Side chains at the interface of a minibinder and a dehydratase subunit

The target was the small subunit of 3-isopropylmalate dehydratase from Oceanobacillus iheyensis, an enzyme of leucine biosynthesis. Its site combined a loop rich in basic residues, a serine-bearing loop and several neighbouring helices.

Target sequence: MEPLEFHSGKVCPLNRANVDTDQIIPKQFLKRIERTGFGQFLFFHWRFNDDGTERSDFVLNDPDYKGSSILVAGDNFGCGSSREHAPWALADYGFKVIIAPDFADIFYNNALKNGILVIKMDEQQVKSWMQKAVDGLTLDVDLKQQTIQASDGTITSFDITPYQREKLINGWDDIALTLLKEEKIAAYESAN

Starting binder, 63 residues in two helices: DEEEERRLRARLDVLLEQTDEEEEAHRAGRITAAEHLRRAEAINAQLRSVRQQLWAILERRAQ

Backbone model:
Amino acid sequence: MEPLEFHSGKVCPLNRANVDTDQIIPKQFLKRIERTGFGQFLFFHWRFNDDGTERSDFVLNDPDYKGSSILVAGDNFGCGSSREHAPWALADYGFKVIIAPDFADIFYNNALKNGILVIKMDEQQVKSWMQKAVDGLTLDVDLKQQTIQASDGTITSFDITPYQREKLINGWDDIALTLLKEEKIAAYESAN
Amino acid sequence: DEEEERRLRARLDVLLEQTDEEEEAHRAGRITAAEHLRRAEAINAQLRSVRQQLWAILERRAQ
Repeated sequence: MEPLEFHSGKVCPLNRANVDTDQIIPKQFLKRIERTGFGQFLFFHWRFNDDGTERSDFVLNDPDYKGSSILVAGDNFGCGSSREHAPWALADYGFKVIIAPDFADIFYNNALKNGILVIKMDEQQVKSWMQKAVDGLTLDVDLKQQTIQASDGTITSFDITPYQREKLINGWDDIALTLLKEEKIAAYESAN
Repeated sequence: DEEEERRLRARLDVLLEQTDEEEEAHRAGRITAAEHLRRAEAINAQLRSVRQQLWAILERRAQ
């Protein structure tokens, strides 16, 4: 997992509450085993028409938000299921940070385990950033200082547990830690 | 390889079904949020392992 201490990125505003994991990645794609490319299925039914062309009314398809790496979303993001496929699709698409008023607990933990910084932020601030993103918004997220500086010059703080902060700053994930231990006990690596 | 892939795909289906079952148990109030998280983490670890093994098989075939 790549170390994350500081991230600067453009905001994509997804002004929807209760975005569930079936909306994030439809169940029909969960049996696919391609090593990469889950990002092509991110928000599939919102992104694509039946003929495979992009829907012009979905925010991720808007050229103004292409290349965004920060998703600002509504309350209860990631509700519905415990699938790690949802953070996989988000990360593969290019999101490094997700900001919402709250997250479903299992999605929150799964995202952090997969190197996505998820930030709980009060609803008024979330709404303000969604509005400012219409005219272009960049956020500078400093994990060491636990601050967010917006391109309009405002600075906001955020909470994260010391444990999760340390893991993200150092780029440690459970798989990397497990593999380091198992190199000393080589028998586990042959089970793949 | 075809037999091993078939077994791994069957295992994947079972794990995905288990995910749906524990999510329903939590939604119905039959398990706590903490138990739901514990079960989800265990299932997700097995899903990662199964997918890694499937990727190895598919990479061998593409050679």

All structures and binding effects described here were computed predictions, not laboratory measurements. Each step mutated the best design so far, the incumbent, and was compared with it.

Step 1 changed glutamate 23 to aspartate in the binder's first helix, and the binder was predicted to hold the target more tightly. Both acids hydrogen-bonded to target Ser81 and Ser82, while binder Asp20 lost its salt bridge to target Lys27. The contacts did not explain the gain, though the shorter acid may have fitted the loop better. This variant became the incumbent.

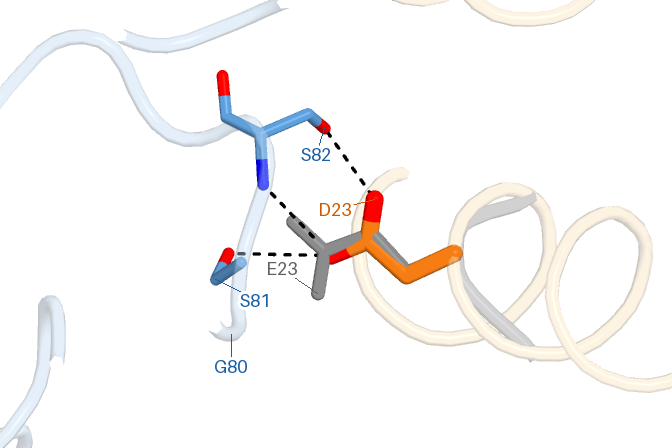
Glutamate 23 (gray) to aspartate (orange) beside target Gly80, Ser81 and Ser82 (blue), with the old binder laid onto the new pose. Throughout, dashed lines are the polar contacts of just the one model drawn; the text goes by what most predictions agree on, which may be fewer bonds.

Carrying leucine 37 to phenylalanine and arginine 48 to tyrosine, both in the second helix, the binder of step 2 was impaired in predicted binding. Leu37 had rested against target Ile106, and Arg48 had paired with target Glu84. The variant could not be placed reliably, and neither mutation could be blamed alone.

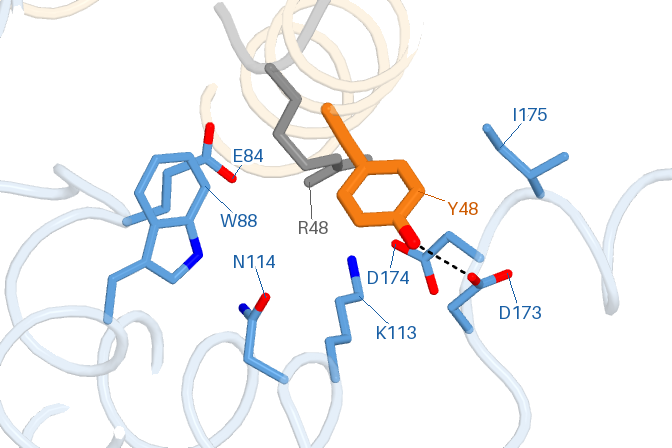
Arginine 48 to tyrosine, with target Glu84, Trp88, Lys113 and Ile175.

The takeaway from step 3, aspartate 23 to threonine with arginine 48 to tyrosine, was that modelled binding deteriorated. The pair removed both the acid at the target's serine loop and the positive partner of target Glu84. Either loss could have mattered, but no trustworthy pose emerged.

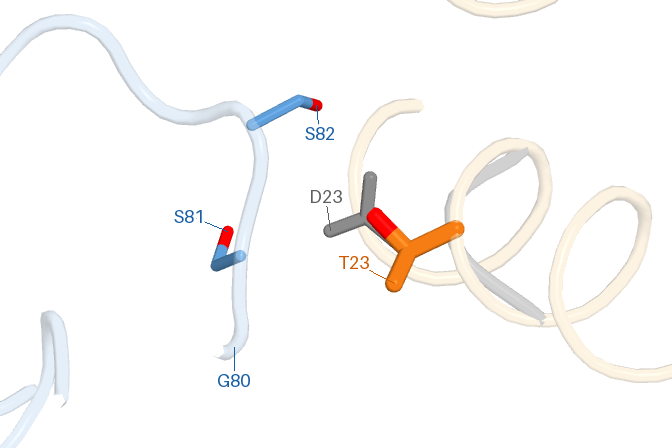
Aspartate 23 to threonine near target Ser81 and Ser82, with the variant laid onto the earlier pose.

Owing to aspartate 13 to arginine and arginine 48 to valine in step 4, the computed complex weakened. The old residues had formed salt bridges with target Lys31 and Glu84, respectively. Arginine might repel that lysine, and valine has no charge to pair, although the new arrangement remained uncertain.

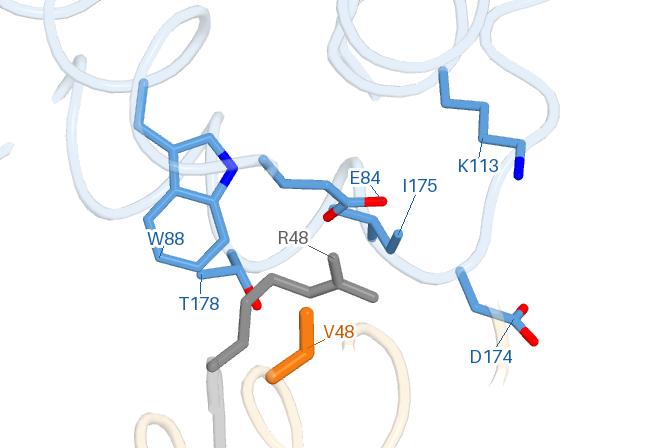
Arginine 48 to valine, with target Glu84, Trp88 and Lys113.

In step 5, arginine 38 to tyrosine together with arginine 48 to tyrosine was expected to lower affinity. Position 38 made no lasting target contact in either form. Tyr48 leaned on target Ile175 instead of pairing with Glu84, and binder Asp20 lost a salt bridge to target Arg83. Suspicion fell on position 48, although this step did not isolate it.

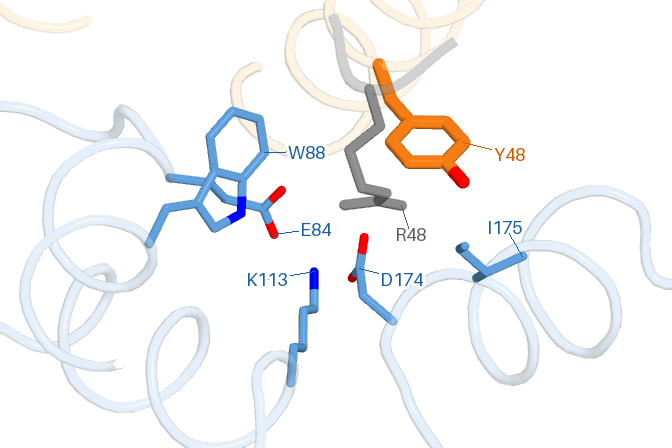
Arginine 48 to tyrosine, with target Glu84, Lys113 and Ile175.

With alanine 34 to isoleucine in step 6, the modelled binder appeared to bind about as tightly as before. Neither side chain engaged the target consistently from this second-helix position, so the added bulk seemed to offer little. The bridge from binder Asp20 to target Arg83 disappeared, and the incumbent stayed.

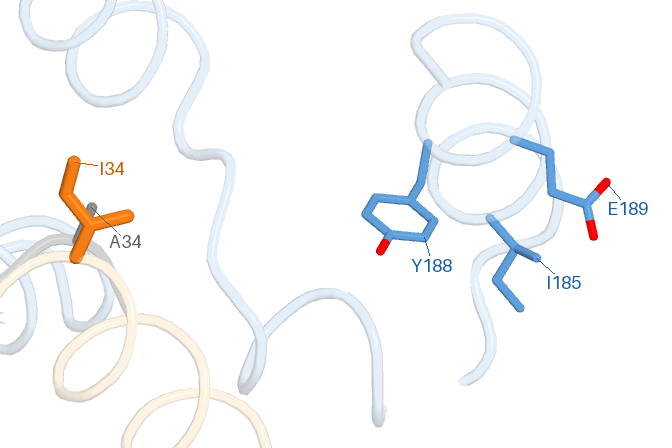
Alanine 34 to isoleucine, with target Ile185, Tyr188 and Glu189.

Carrying asparagine 44 to glutamate, the binder of step 7 was severely impaired in predicted binding. From the second helix, Asn44 had hydrogen-bonded to the backbone of target Ser82 and lain against Glu84. No dependable pose was found, but an acid there would plausibly repel Glu84, and it lacks the amide's hydrogen-bond donor.

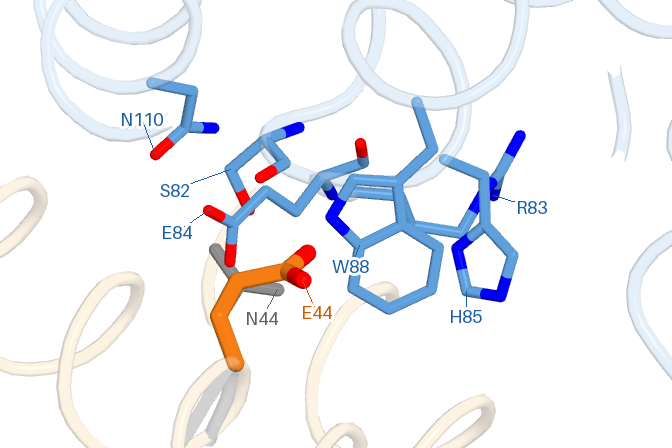
Asparagine 44 to glutamate near target Ser82 and Glu84, with the variant laid onto the earlier pose.

For alanine 40 to threonine in step 8, the upshot was poorer computed binding. Ala40, in the second helix, had only grazed target Ser82 and Ile106, whereas threonine pressed against Ser82. The branched side chain may have crowded the loop, and the return of binder Asp20's bridge to target Lys27 did not compensate.

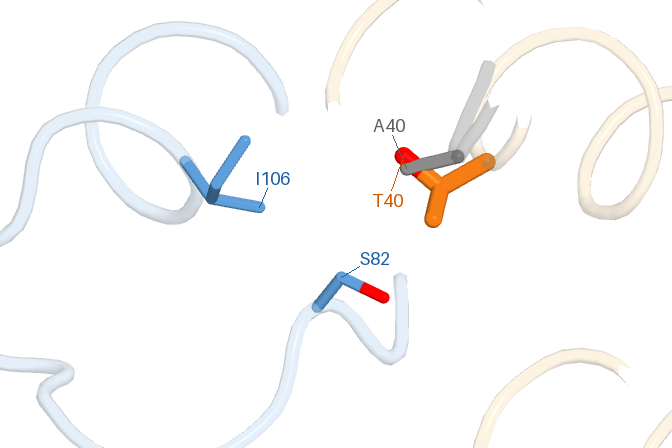
Alanine 40 to threonine, with target Ser82 and Ile106.

As a result of aspartate 23 to serine in step 9, the predicted complex weakened. Serine kept the hydrogen bonds to target Ser82 but lost the one to Ser81, while binder Asp20 regained target Lys27. A short, neutral hydroxyl seemed an incomplete substitute for a carboxylate.

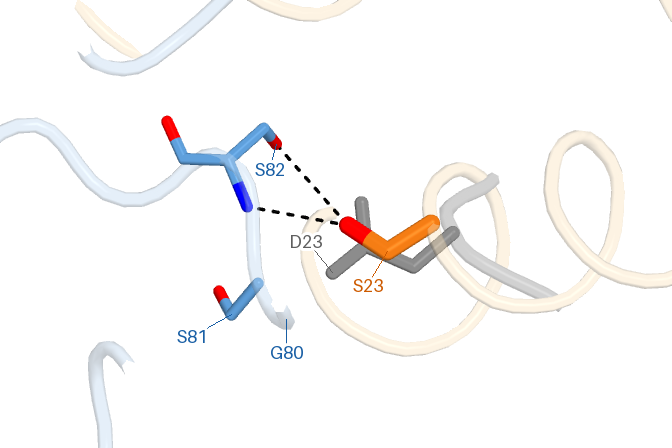
Aspartate 23 to serine, with target Gly80, Ser81 and Ser82.

In step 10, alanine 33 to tyrosine with leucine 47 to isoleucine was expected to raise affinity greatly. Ala33 had made no regular contact, but Tyr33 reached target Asp105 and Ile106. Further along the second helix, Leu47 had merely brushed target His85, whereas Ile47 settled against both His85 and Trp88. Binder Asp20 also paired with target Lys27, and binder Glu41 packed against target Lys113. Broader packing probably helped, though the credit could not be divided. Both mutations joined Asp23 in the new incumbent.

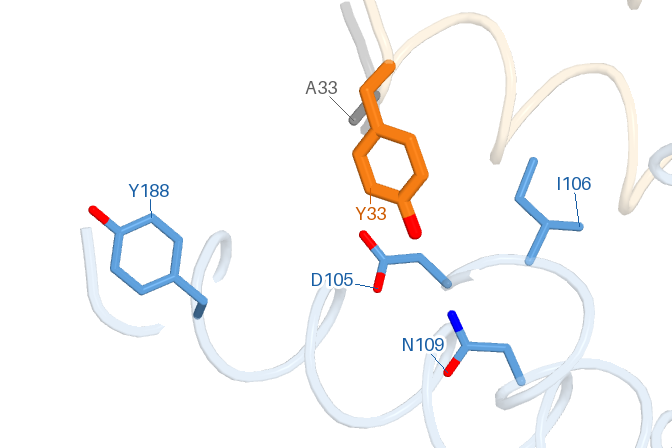
Alanine 33 to tyrosine, with target Asp105, Ile106, Asn109 and Tyr188.

With asparagine 44 to arginine in step 11, the binder was predicted to bind far less tightly. Arginine formed salt bridges with target Glu84 and Asp174, but approached the positive Lys113 and gave up the hydrogen bonds to the backbone of Ser82 and Glu84. New charge pairs apparently could not replace the small amide's fit to the main chain.

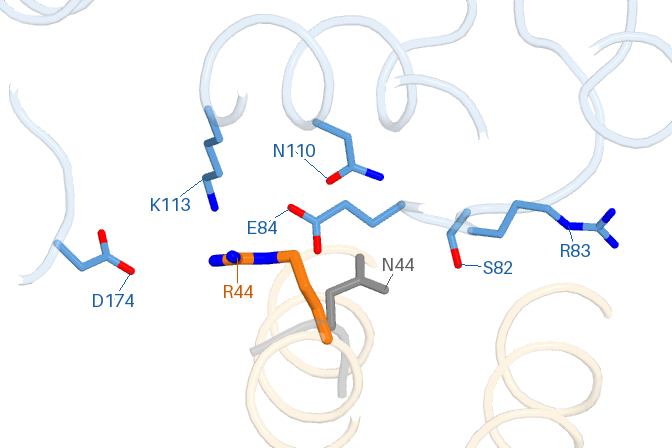
Asparagine 44 to arginine, with target Ser82, Glu84, Lys113 and Asp174.

Carrying arginine 48 to histidine, the binder of step 12 fell behind the incumbent in computed binding. Arg48 had paired with target Glu84 and lain against Trp88, while the shorter, mostly neutral histidine held no stable contact. This single mutation supported the inference that the position needed reach and positive charge.

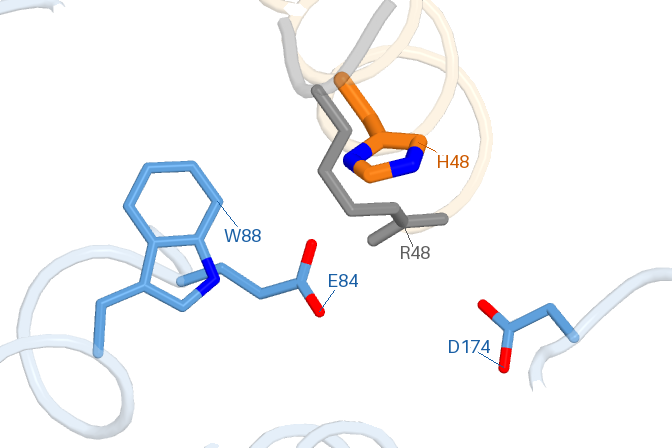
Arginine 48 to histidine, with target Glu84, Trp88 and Asp174.

The takeaway for aspartate 23 to alanine, step 13, was a sharp fall in predicted binding. Alanine still touched target Ser81, but the hydrogen bonds to both serines vanished. Contacts also shifted elsewhere, yet losing this polar anchor was the simplest explanation.

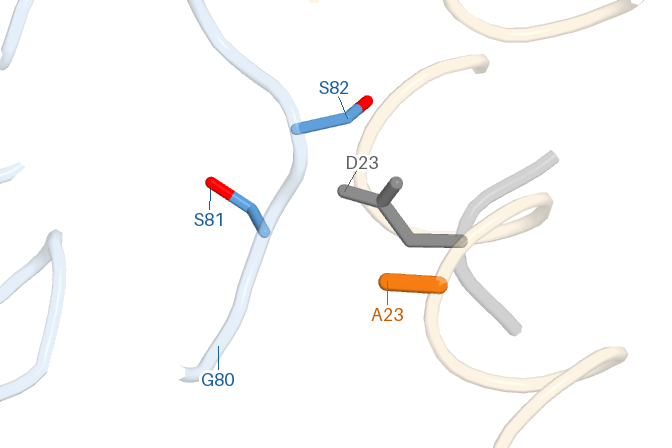
Aspartate 23 to alanine, with target Gly80, Ser81 and Ser82.

Owing to aspartate 23 to asparagine in step 14, the modelled complex weakened greatly. Asparagine, similar in shape but neutral, kept the hydrogen bonds to target Ser81 and Ser82. This suggested that the negative charge itself mattered, perhaps by strengthening those bonds. Losses elsewhere, including binder Asn44's bond to the backbone of target Glu84, may have contributed.

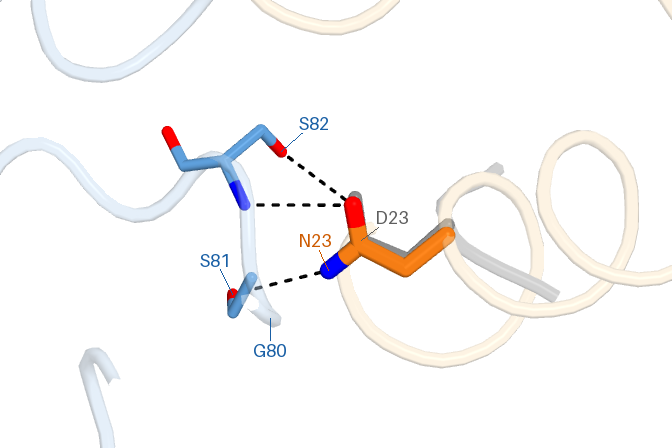
Aspartate 23 to asparagine, with target Gly80, Ser81 and Ser82.

In step 15, aspartate 13 to tyrosine in the first helix was expected to lower affinity. Tyrosine lay against target Lys31, as aspartate had, but could not form the salt bridge. Binder Trp55 also slipped off target Ile33. Packing alone seemed insufficient opposite this lysine.

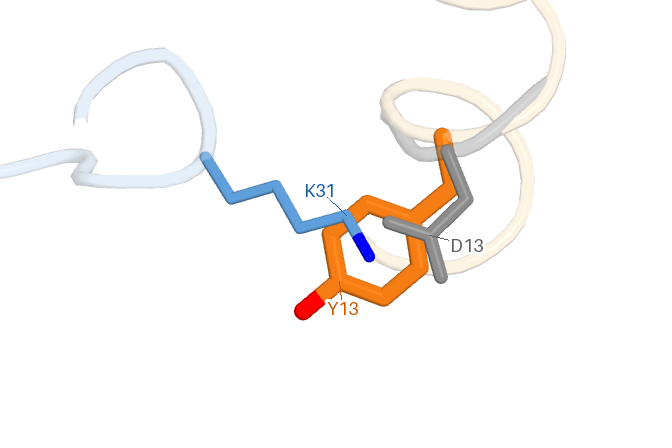
Aspartate 13 to tyrosine, with target Lys31.

With aspartate 20 to glutamate in step 16, predicted binding was about unchanged. Either acid reached from the first helix to pair with target Lys27, so the extra length appeared tolerable but unhelpful. The incumbent kept Asp20.

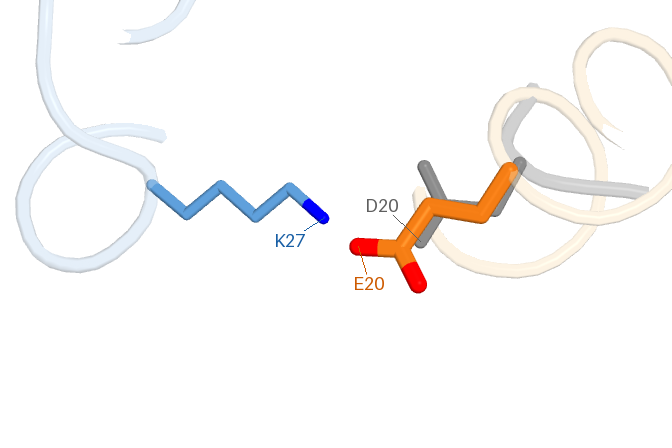
Aspartate 20 to glutamate, with target Lys27.

Carrying arginine 51 to phenylalanine in the second helix, the binder of step 17 was improved in computed binding. Arginine had hydrogen-bonded to the backbone of target Arg32 while lying among Ile33, Phe38 and Trp88. Phenylalanine gave up that bond, kept the packing and added target His85. A ring probably suited this largely hydrophobic, aromatic patch better than a charge did. Although the bridge from binder Asp20 to target Lys27 was lost, the variant became the incumbent.

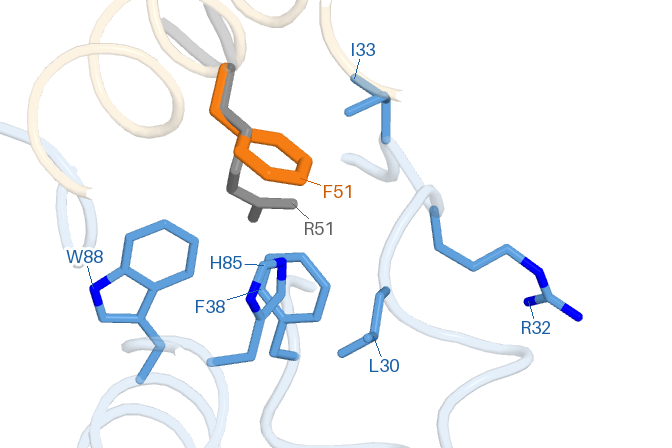
Arginine 51 to phenylalanine among target Ile33, Phe38, His85 and Trp88, with the old binder laid onto the new pose.

For asparagine 44 to phenylalanine in step 18, the upshot was weaker predicted binding. The ring touched target Ser82, Arg83, Glu84, Ile106 and Asn110, but forfeited the bond to the Ser82 backbone. Binder Asp23 and Tyr33 also lost hydrogen bonds to target Ser81 and Asn109, respectively. Extra contact apparently did not repay the disturbed polar network.

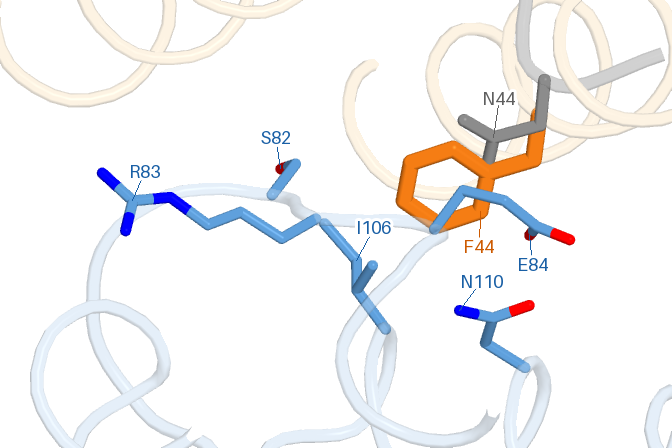
Asparagine 44 to phenylalanine, with target Ser82, Arg83, Glu84, Ile106 and Asn110.

The best design overall came from step 17 and was predicted to bind far better than the start, with a confidently modelled interface. It carried glutamate 23 to aspartate, alanine 33 to tyrosine, leucine 47 to isoleucine and arginine 51 to phenylalanine.

Final sequence: DEEEERRLRARLDVLLEQTDEEDEAHRAGRITYAEHLRRAEAINAQIRSVFQQLWAILERRAQ

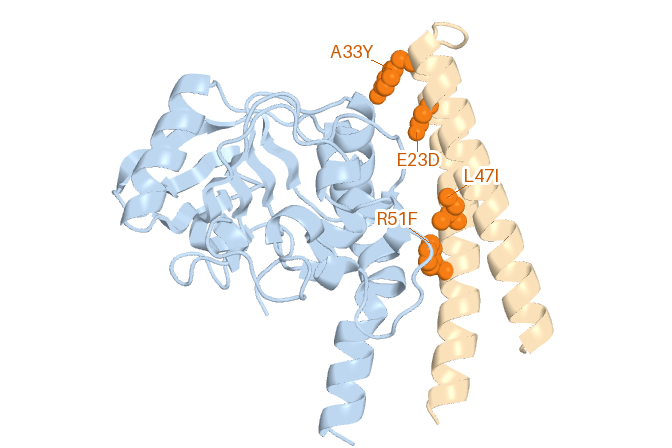
The final complex, with the target pale blue, the binder pale orange and the side chains that differ from the start as orange spheres.

At the target's serine loop, the predictions favored compact polar side chains: aspartate at binder position 23 for Ser81 and Ser82, and asparagine at 44 for the Ser82 backbone. They also favored complementary charges, with binder Asp13 facing target Lys31 and binder Arg48 facing target Glu84, while either acid served at position 20. For packing, they preferred phenylalanine at 51 against target Ile33, Phe38, His85 and Trp88, along with the jointly tested Tyr33 and Ile47, which met target Ile106 and Trp88, respectively. The changes to avoid, by these predictions, were neutralizing position 23, removing the charges at 13 or 48, enlarging Ala40 to threonine, and placing a charged or bulky residue at 44.